Designing a nanobody against Cts1E

The target is Cts1E, an ImpE family protein of the type VI secretion system in Enterobacterales. Its site spans helix, strand and loop, mixing aromatic and aliphatic side chains with acidic groups and exposed backbone.

Target sequence: MLTTNRLRELLSAYTWDELQDMFSHKLKKRPADRDARGMLATLWCVEGKWDKALIQADILRTTDEGESRDGELLKNLILSEMVREKVLAGERVVSTLDGASVEWMDRLQQANTAAAKGDEKEADRLRGEAFDLASITPGEGEKAGKFNWIADGDGRLGPVCEFICAGGYRWVPFEQIQSLKTRAPANLTDLLWLPAVITVAQRSWHGYLPARYPVIENATLACKLGDETHWNPQTELLTTGSGRKMWITDTQDFSVMEMGELEFSGGVEHG

Starting nanobody sequence: QVQLQESGGGLVQPGGSLRLSCAASGTDSLSYLMGWYRQAPGKERELVASILGRSKIIYAESVEGRFTISRDNVKNTLYLQMNSLKPEDTAMYYCRDPNRMSWGQGTQVTVSS

Predicted complex (target, then binder):
Amino acid sequence: MLTTNRLRELLSAYTWDELQDMFSHKLKKRPADRDARGMLATLWCVEGKWDKALIQADILRTTDEGESRDGELLKNLILSEMVREKVLAGERVVSTLDGASVEWMDRLQQANTAAAKGDEKEADRLRGEAFDLASITPGEGEKAGKFNWIADGDGRLGPVCEFICAGGYRWVPFEQIQSLKTRAPANLTDLLWLPAVITVAQRSWHGYLPARYPVIENATLACKLGDETHWNPQTELLTTGSGRKMWITDTQDFSVMEMGELEFSGGVEHG
Amino acid sequence: QVQLQESGGGLVQPGGSLRLSCAASGTDSLSYLMGWYRQAPGKERELVASILGRSKIIYAESVEGRFTISRDNVKNTLYLQMNSLKPEDTAMYYCRDPNRMSWGQGTQVTVSS
Repeated sequence: MLTTNRLRELLSAYTWDELQDMFSHKLKKRPADRDARGMLATLWCVEGKWDKALIQADILRTTDEGESRDGELLKNLILSEMVREKVLAGERVVSTLDGASVEWMDRLQQANTAAAKGDEKEADRLRGEAFDLASITPGEGEKAGKFNWIADGDGRLGPVCEFICAGGYRWVPFEQIQSLKTRAPANLTDLLWLPAVITVAQRSWHGYLPARYPVIENATLACKLGDETHWNPQTELLTTGSGRKMWITDTQDFSVMEMGELEFSGGVEHG
Repeated sequence: QVQLQESGGGLVQPGGSLRLSCAASGTDSLSYLMGWYRQAPGKERELVASILGRSKIIYAESVEGRFTISRDNVKNTLYLQMNSLKPEDTAMYYCRDPNRMSWGQGTQVTVSS
């Protein structure tokens, strides 16, 4: 089983390139080695090399046995991440959990589309309107403490919780969330997509929280591993993130890896 | 690296007013999320007011109706207008940019007769 401690031990002894070569070599000698293939697929995911990761995940999927769905799950996470990259780039329309439209989220999506076309003034106008219409989100958690609002530090998202479930990548407004539960990462892929249960409208949804912002060209390994966050201020209302994904409240900030459990008060909605 | 510098504190009588400023350097604009906090001697730092974007504002109950947070994006400055000051408002006041993990150095506000 590949664990976070296993990866840290390997990185103390080998460079990143040496690790990739090592697992590629293992697969040449033993093509059916699922552990080596899973490691190689995950190393490509850390790099954001989705085409290479997808090849390995699809091979894993075709060799899943019994009740194991590890290959299918990894493939679905990779495909969802590829959709996520397009959504955040303003190139693709995002889905919601139940398909219902949310006016301020639609405006935020339009802002990201305007930014992609180079119209930064229109993008900030739309973003400002979206942020003004979003409700405050009072809640609490053991790690987070009490808070009056929560938002993503990346202004492409703001009061949006990203979520991956059956059927793919979704936007969930924090104002609709009743509870959100995670566990500490147990294996390497949990560093990229953390298992979570979200409760919206009295329904629980099992899925994953992206643990990083989209990987960009020339990102450092520390950012790719989620060890650091780099903030890129762009406009009045837009700062984008690279590396470790951060949620921010009026009282503190934390990564989704640190979150644990959140309970929202179900306060007054404005959207 | 973004740096924040508060100003405008001082000594004032009960019922008086002060306006705090927080200037940001190392960036072209204030962050999407900004806030004012305070810490009285022997107490934990507490939220005074926060602003999300341009107009979504939250105030601590103890200051609502008396304090006003605002931002001026031309000057790249966050403000806290403090009216009807009370002795319990005595504290070191800090501005925060959580997007950039930044706190200011603080400015002292002392309210005494």

All structures and binding effects described here are computed, not measured in a laboratory. Numbering is sequential along each chain, with no antibody scheme. The binder has 113 residues, and every target residue named has a higher number.

1. How does binding shift, if at all, when the starting design takes S29Y? It is predicted to shift upward. In the binder's CDR1, Ser29 hydrogen-bonds to the backbone of target Thr235 and touches Glu236. Tyr29 lies along the whole stretch from Pro233 to Glu236 and bonds to the Gln234 backbone instead. The broader coverage probably outweighs the loss of binder Arg100's bond to Thr239. This variant becomes the running best.

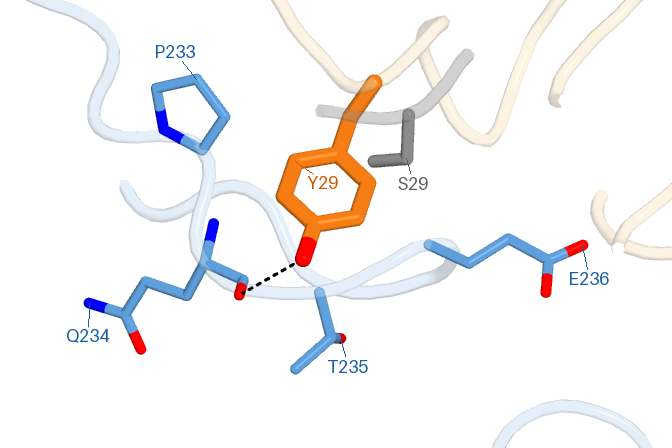
S29Y beside target Pro233 to Glu236, with the old side chain gray, the new one orange and target residues blue. Only one of the repeated predictions is pictured each time, with dashes for its possible hydrogen bonds; some don't hold up in repeat predictions, and the text doesn't count them.

2. How would binding shift with L33I+N99V? It is predicted to stay about level. In CDR1, Ile33 keeps leucine's contacts with target Trp149 and Ile248 but loses Ala151. In CDR3, Val99 replaces asparagine's hydrogen bond to the Gly153 backbone with packing, while its own backbone still bonds to Trp231. These exchanges may be minor or may cancel, and neither is kept.

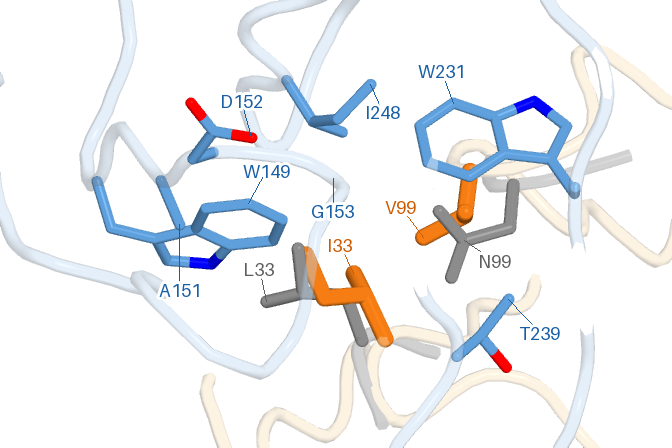
L33I and N99V near target Trp149, Gly153, Trp231 and Ile248.

3. Is Y32F+S55T+I58Y bad news for binding? Yes, the prediction is far worse. In the running best, Tyr32 hydrogen-bonds to the backbone of target Asp152, while in CDR2 Ser55 bonds to Asp132 and Ile58 rests against Ile136, Asn148 and Trp149. The variant cannot be placed reliably on the target, so no new contacts explain the result, and it is dropped.

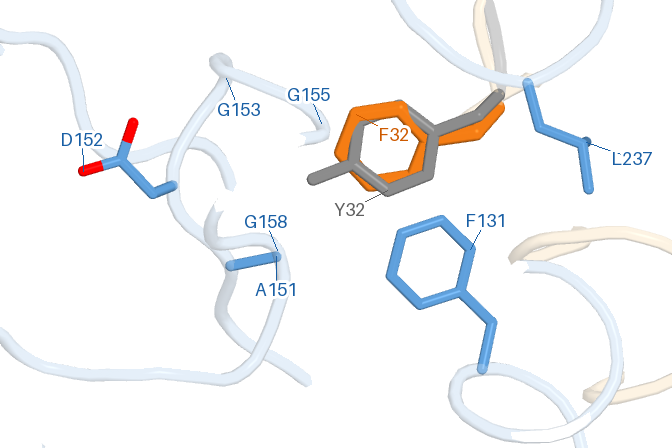
Y32F among target Phe131, Asp152, Gly155 and Leu237.

4. Is the target bound less tightly after P98F+R100Y? No, far more tightly, by prediction. In CDR3, Pro98 meets only target Ile248, whereas Phe98 also reaches Trp149 and Asp250. Arg100 merely grazes Trp231 and Pro233, while Tyr100 settles against Trp231. The rings plausibly bury enough surface to outweigh binder Arg96's lost salt bridge with Asp253, though their shares cannot be separated. Both are carried forward.

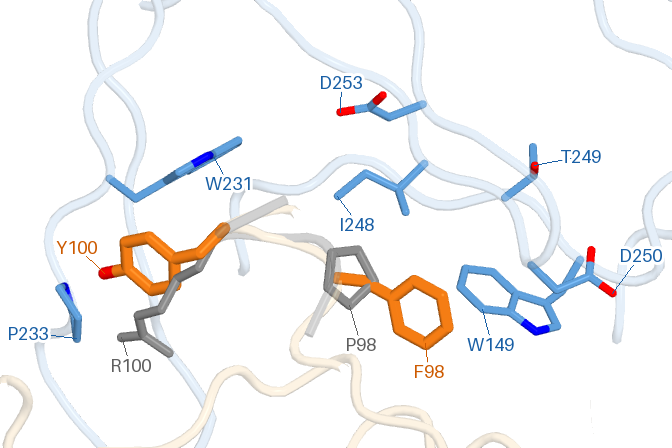
P98F and R100Y with target Trp149, Trp231, Ile248 and Asp250.

5. Which way, if any, does Y29F+R54K move binding? Downward, in the prediction. Phe29 covers the same target stretch as tyrosine. In CDR2, Arg54 forms a salt bridge with Glu236, bonds to the Asp124 backbone and touches Leu237, but Lys54 keeps only Leu237. Those lost polar links are the likelier cause, since lysine has arginine's charge without its reach. The running best stands.

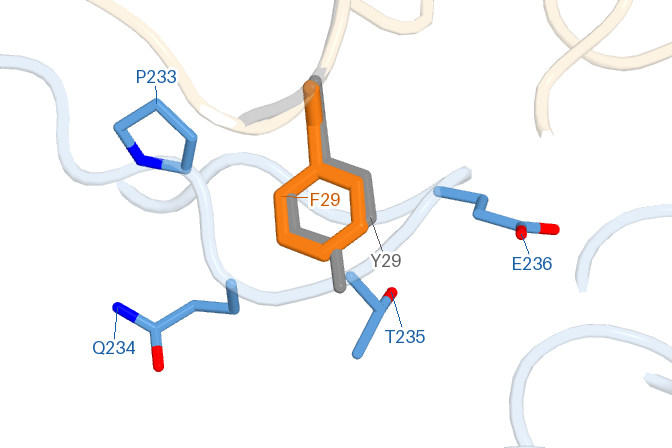
Y29F alongside target Pro233, Gln234, Thr235 and Glu236.

6. What happens to binding if the binder takes on Y32F+N99V+M101S? It is expected to strengthen. Phe32 gives up the hydroxyl's bond to target Asp152 but adds contact with Gly153 and Asp154. Val99 loses asparagine's bond to Gly153 and gains nonpolar contact with Ile248. Ser101 hydrogen-bonds to Asp253, which methionine only leans against. Any of these could contribute, and all three join the running best.

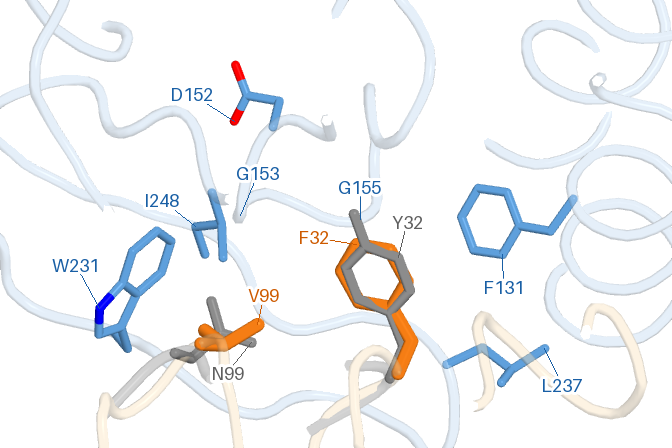
Y32F and N99V near target Phe131, Gly153, Trp231 and Ile248.

7. Does Y59F+F98I+Y100K harm binding? Yes, predicted binding falls sharply. Binder position 59 has no lasting target contact with either side chain. Ile98 keeps Ile248 but loses the ring's reach to Trp149 and Asp250, and Lys100 touches Trp231 and Thr239 with a flexible chain in place of a flat ring. The CDR3 substitutions seem the likelier culprits, although neither is isolated. Nothing is kept.

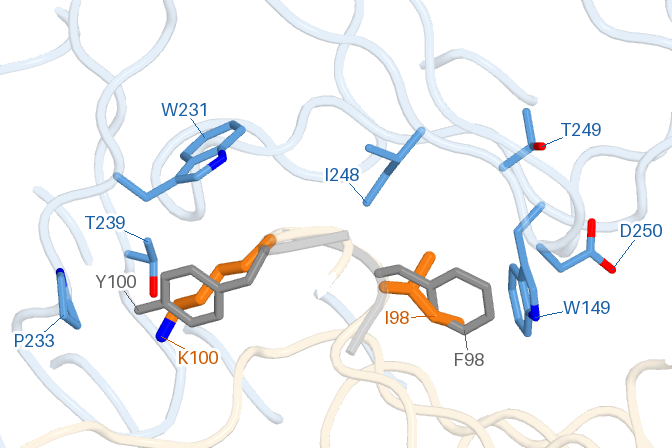
F98I and Y100K facing target Trp149, Trp231, Thr239 and Ile248.

8. Will the hold on the target loosen after L52I+R54Y? No, it is predicted to tighten. In CDR2, Leu52 only brushes target Phe131 and Asp132, while the differently branched Ile52 sits against Phe131 and Trp149. Tyr54 replaces the salt bridge to Glu236 with a hydrogen bond, keeps Leu237 and adds Gly128. Better packing appears to compensate for hydrogen bonds lost at binder Ser55 and Asn73. The pair is carried forward.

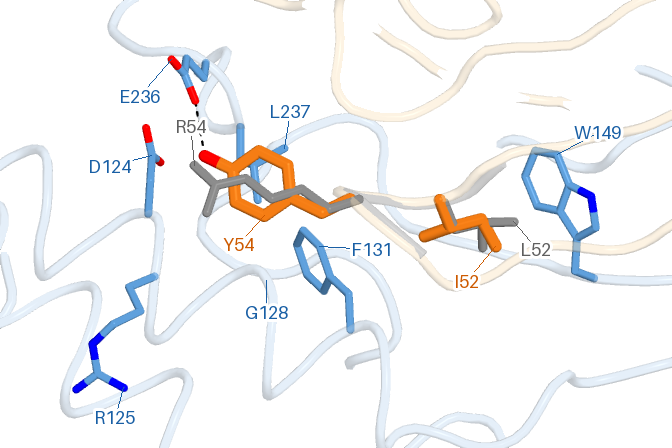
L52I and R54Y with target Gly128, Phe131, Trp149 and Glu236.

9. How does binding respond, if at all, to I52V+Y54H? It shifts far downward in the model. Val52 still touches target Trp149 but no longer Phe131. His54 retains Leu237 while losing Gly128 and the bond to Glu236. Both side chains are smaller than those they replace, and probably too short to bridge these surfaces. The running best is unchanged.

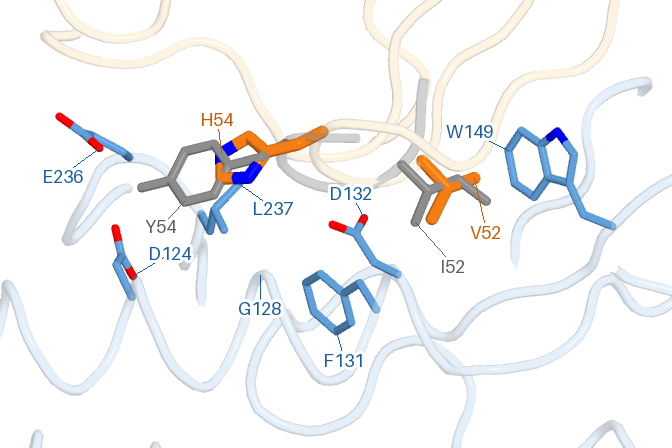
I52V and Y54H near target Phe131, Trp149, Glu236 and Leu237.

10. How would binding change with L33E+F98L? It is predicted to weaken greatly. Binder Leu33 and Phe98 share the hydrophobic patch at target Trp149 and Ile248. Burying a glutamate there, on an already acidic site, would plausibly be costly, and leucine offers less surface than phenylalanine. No dependable bound arrangement emerges to check this reasoning, and the variant is set aside.

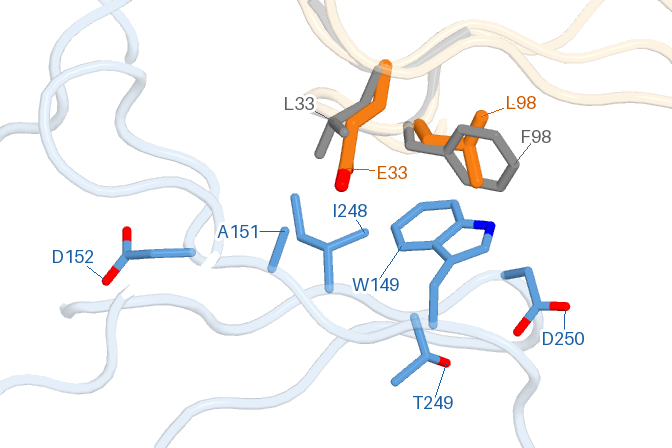
L33E and F98L laid onto the earlier design's pose, near target Trp149, Ala151 and Ile248.

11. Is K56R a setback for binding? Yes, the computed result is worse. In CDR2, both lysine and arginine touch target Asp132 and hydrogen-bond to the backbones of Asp132 and Ala134. Arginine trades contact with Phe131 for Ile136, and binder Arg71 gains a bond to the Glu236 backbone. The contacts do not clearly explain the decline. Lys56 stays.

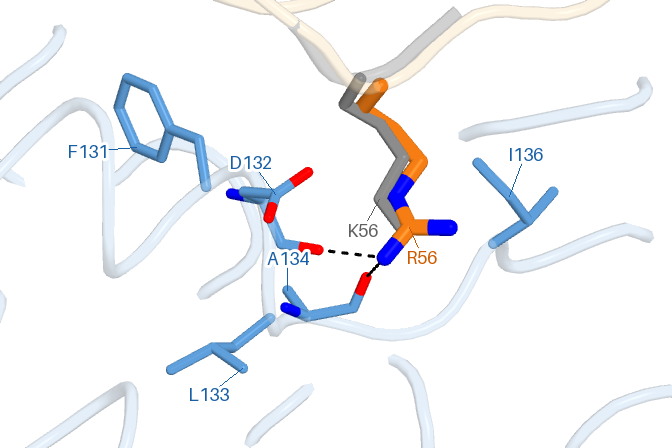
K56R beside target Phe131, Asp132, Ala134 and Ile136.

12. Is the target held less tightly after V99A+Y100R? Yes, much less tightly, by prediction. Ala99 preserves the backbone bond to target Trp231 and touches Gly153, but loses valine's packing against Trp231 and Ile248. Arg100 contacts Trp231 and Pro233 and bonds to Thr239. These additions apparently cannot replace what valine and tyrosine supply together, so the running best remains.

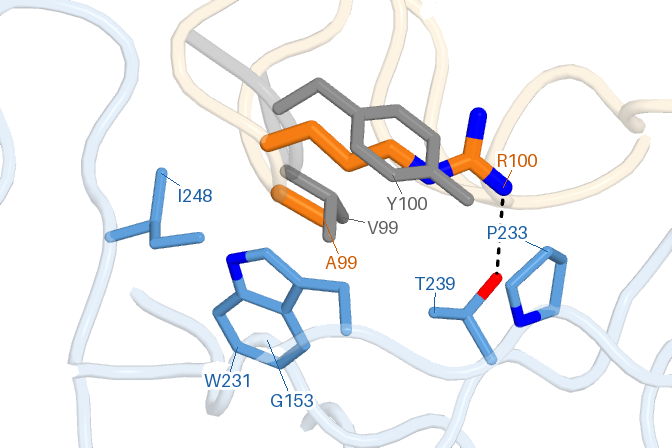
V99A and Y100R around target Trp231, Pro233, Thr239 and Ile248.

13. What shift in binding, if any, comes with I52L+G53R? A large downward one is predicted. Binder Ile52 rests on target Phe131 and Trp149, and Gly53 skims Phe131 and Leu237. The variant has no trustworthy placement for comparison. Since earlier designs accommodate Leu52, suspicion falls on arginine, which may crowd the interface or strain a turn suited to glycine. Neither substitution is kept.

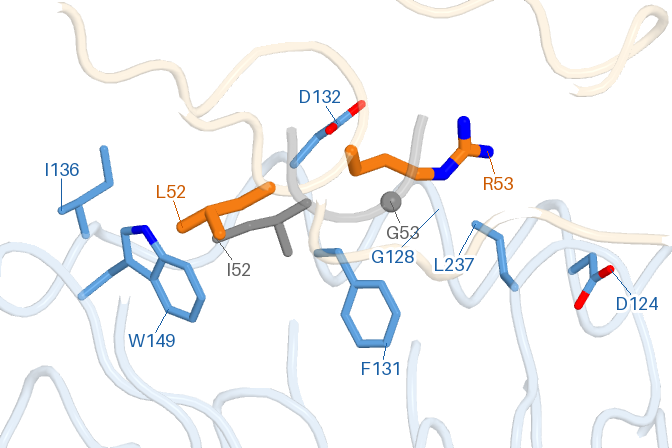
I52L and G53R with target Phe131, Asp132, Trp149 and Leu237.

14. How would binding fare if the binder took on Y29N+F32S? It is expected to weaken severely. Asn29 makes no persistent contact where tyrosine covers target Gln234 to Glu236. Ser32 leaves the glycine-rich loop and scarcely reaches Phe131 and Leu237. Binder Leu33 and Ile52 also lose contacts, suggesting that removing the rings unsettles nearby packing. The variant is dropped.

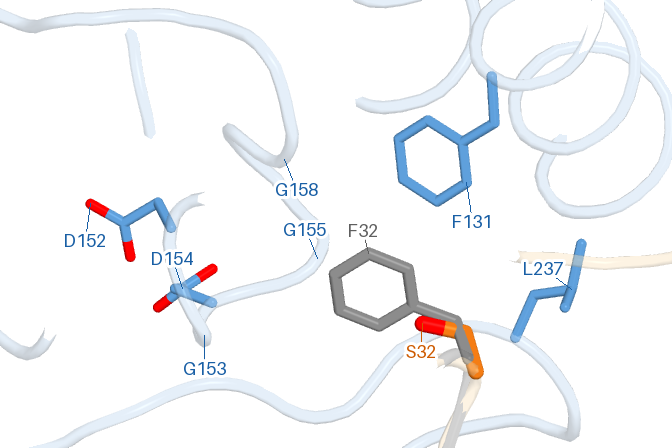
F32S among target Phe131, Gly153, Gly155, Gly158 and Leu237.

15. Is G53K+V99I bad for binding? Yes, the modelled effect is strongly unfavorable. Lys53 only grazes target Asp132. Ile99 keeps Trp231 but exchanges Ile248 for Gly153 and Thr239, while binder Phe32 loses Gly153, Asp154 and Gly158. Added bulk at either position may displace that ring from the loop. Gly53 and Val99 remain.

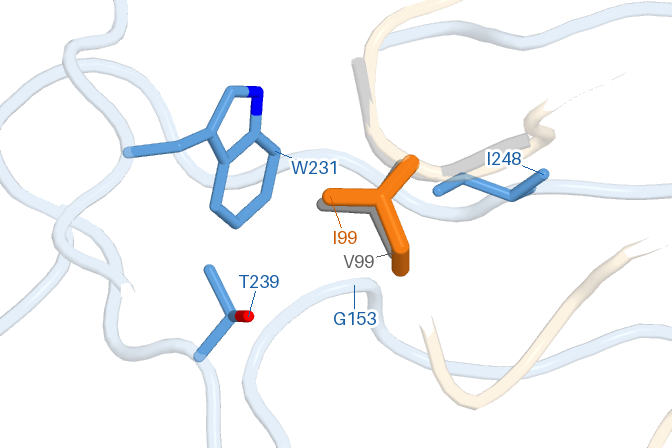
V99I with target Gly153, Trp231, Thr239 and Ile248.

16. Will the target be bound less tightly after Y29H? No, about as tightly, according to the prediction. His29 loses tyrosine's contact with target Gln234 but still lies against Thr235 and Glu236. A smaller ring therefore seems sufficient here. With no clear gain, the running best keeps Tyr29.

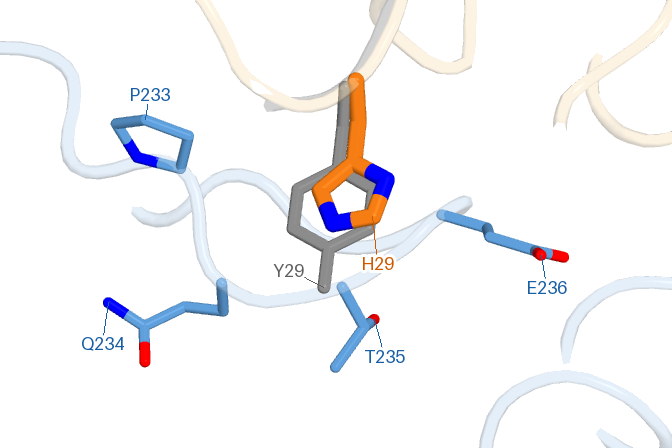
Y29H along target Pro233 to Glu236.

17. How does binding shift, if at all, with F32Y+K56N+F98N? It shows no clear predicted shift. Tyr32 bonds to the backbone of target Asp152 while losing Gly153 and Asp154. Asn56 keeps a bond to the Ala134 backbone, bonds to that of Phe131 in place of Asp132, and touches His270. Asn98 retains Trp149 but loses Ile248 and Asp250. The new polar contacts may offset the lost packing. The variant is not adopted.

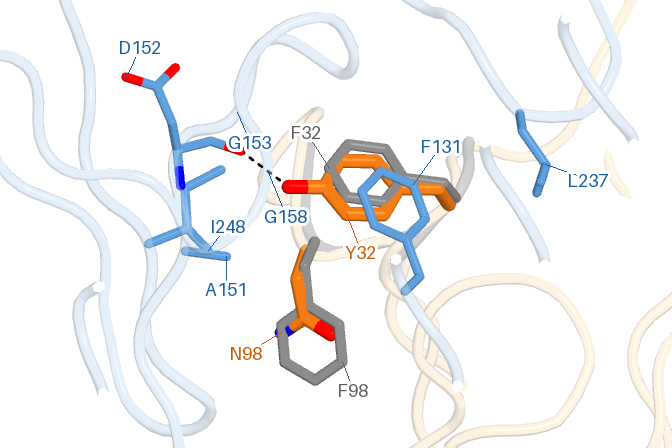
F32Y and F98N near target Phe131, Asp152, Leu237 and Ile248.

The overall best is variant 8, which carries S29Y+Y32F+L52I+R54Y+P98F+N99V+R100Y+M101S. It is predicted to bind far better than the starting design, and its interface is modelled with confidence.

Final sequence: QVQLQESGGGLVQPGGSLRLSCAASGTDYLSFLMGWYRQAPGKERELVASIIGYSKIIYAESVEGRFTISRDNVKNTLYLQMNSLKPEDTAMYYCRDFVYSSWGQGTQVTVSS

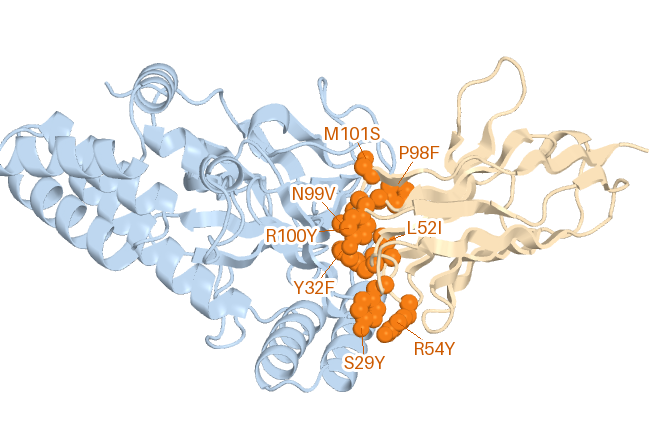
The whole final complex, with the target pale blue, the binder pale orange and side chains that differ from the start as orange spheres.

Although the site is acidic, the predictions favor fitted aromatic and aliphatic side chains over added positive charge. In CDR1, they favor a ring at binder position 29, tyrosine or histidine, against target Thr235 and Glu236. Another ring at 32 lies between Phe131, Leu237 and the glycine-rich loop, while a nonpolar residue such as Leu33 covers Trp149 and Ile248.

In CDR2, the favored set is Ile52 bridging target Phe131 and Trp149, glycine at 53, and Tyr54 reaching Gly128 and Glu236. Binder Ser55 and Lys56 supply hydrogen bonds around Asp132, and Ile58 covers Ile136 and Trp149. In CDR3, Phe98, Val99 and Tyr100 together span target Trp149, Ile248 and Trp231, although asparagine at 98 is tolerated in one combination.

The predictions argue against arginine at 56 and, less directly because the substitutions come in groups, against long charged residues at 53, an acid at 33, and stripping the rings from 29 and 32. Shrinking 52 and 54 together also fares poorly, as does pairing a basic residue at 100 with a smaller one at 98 or 99.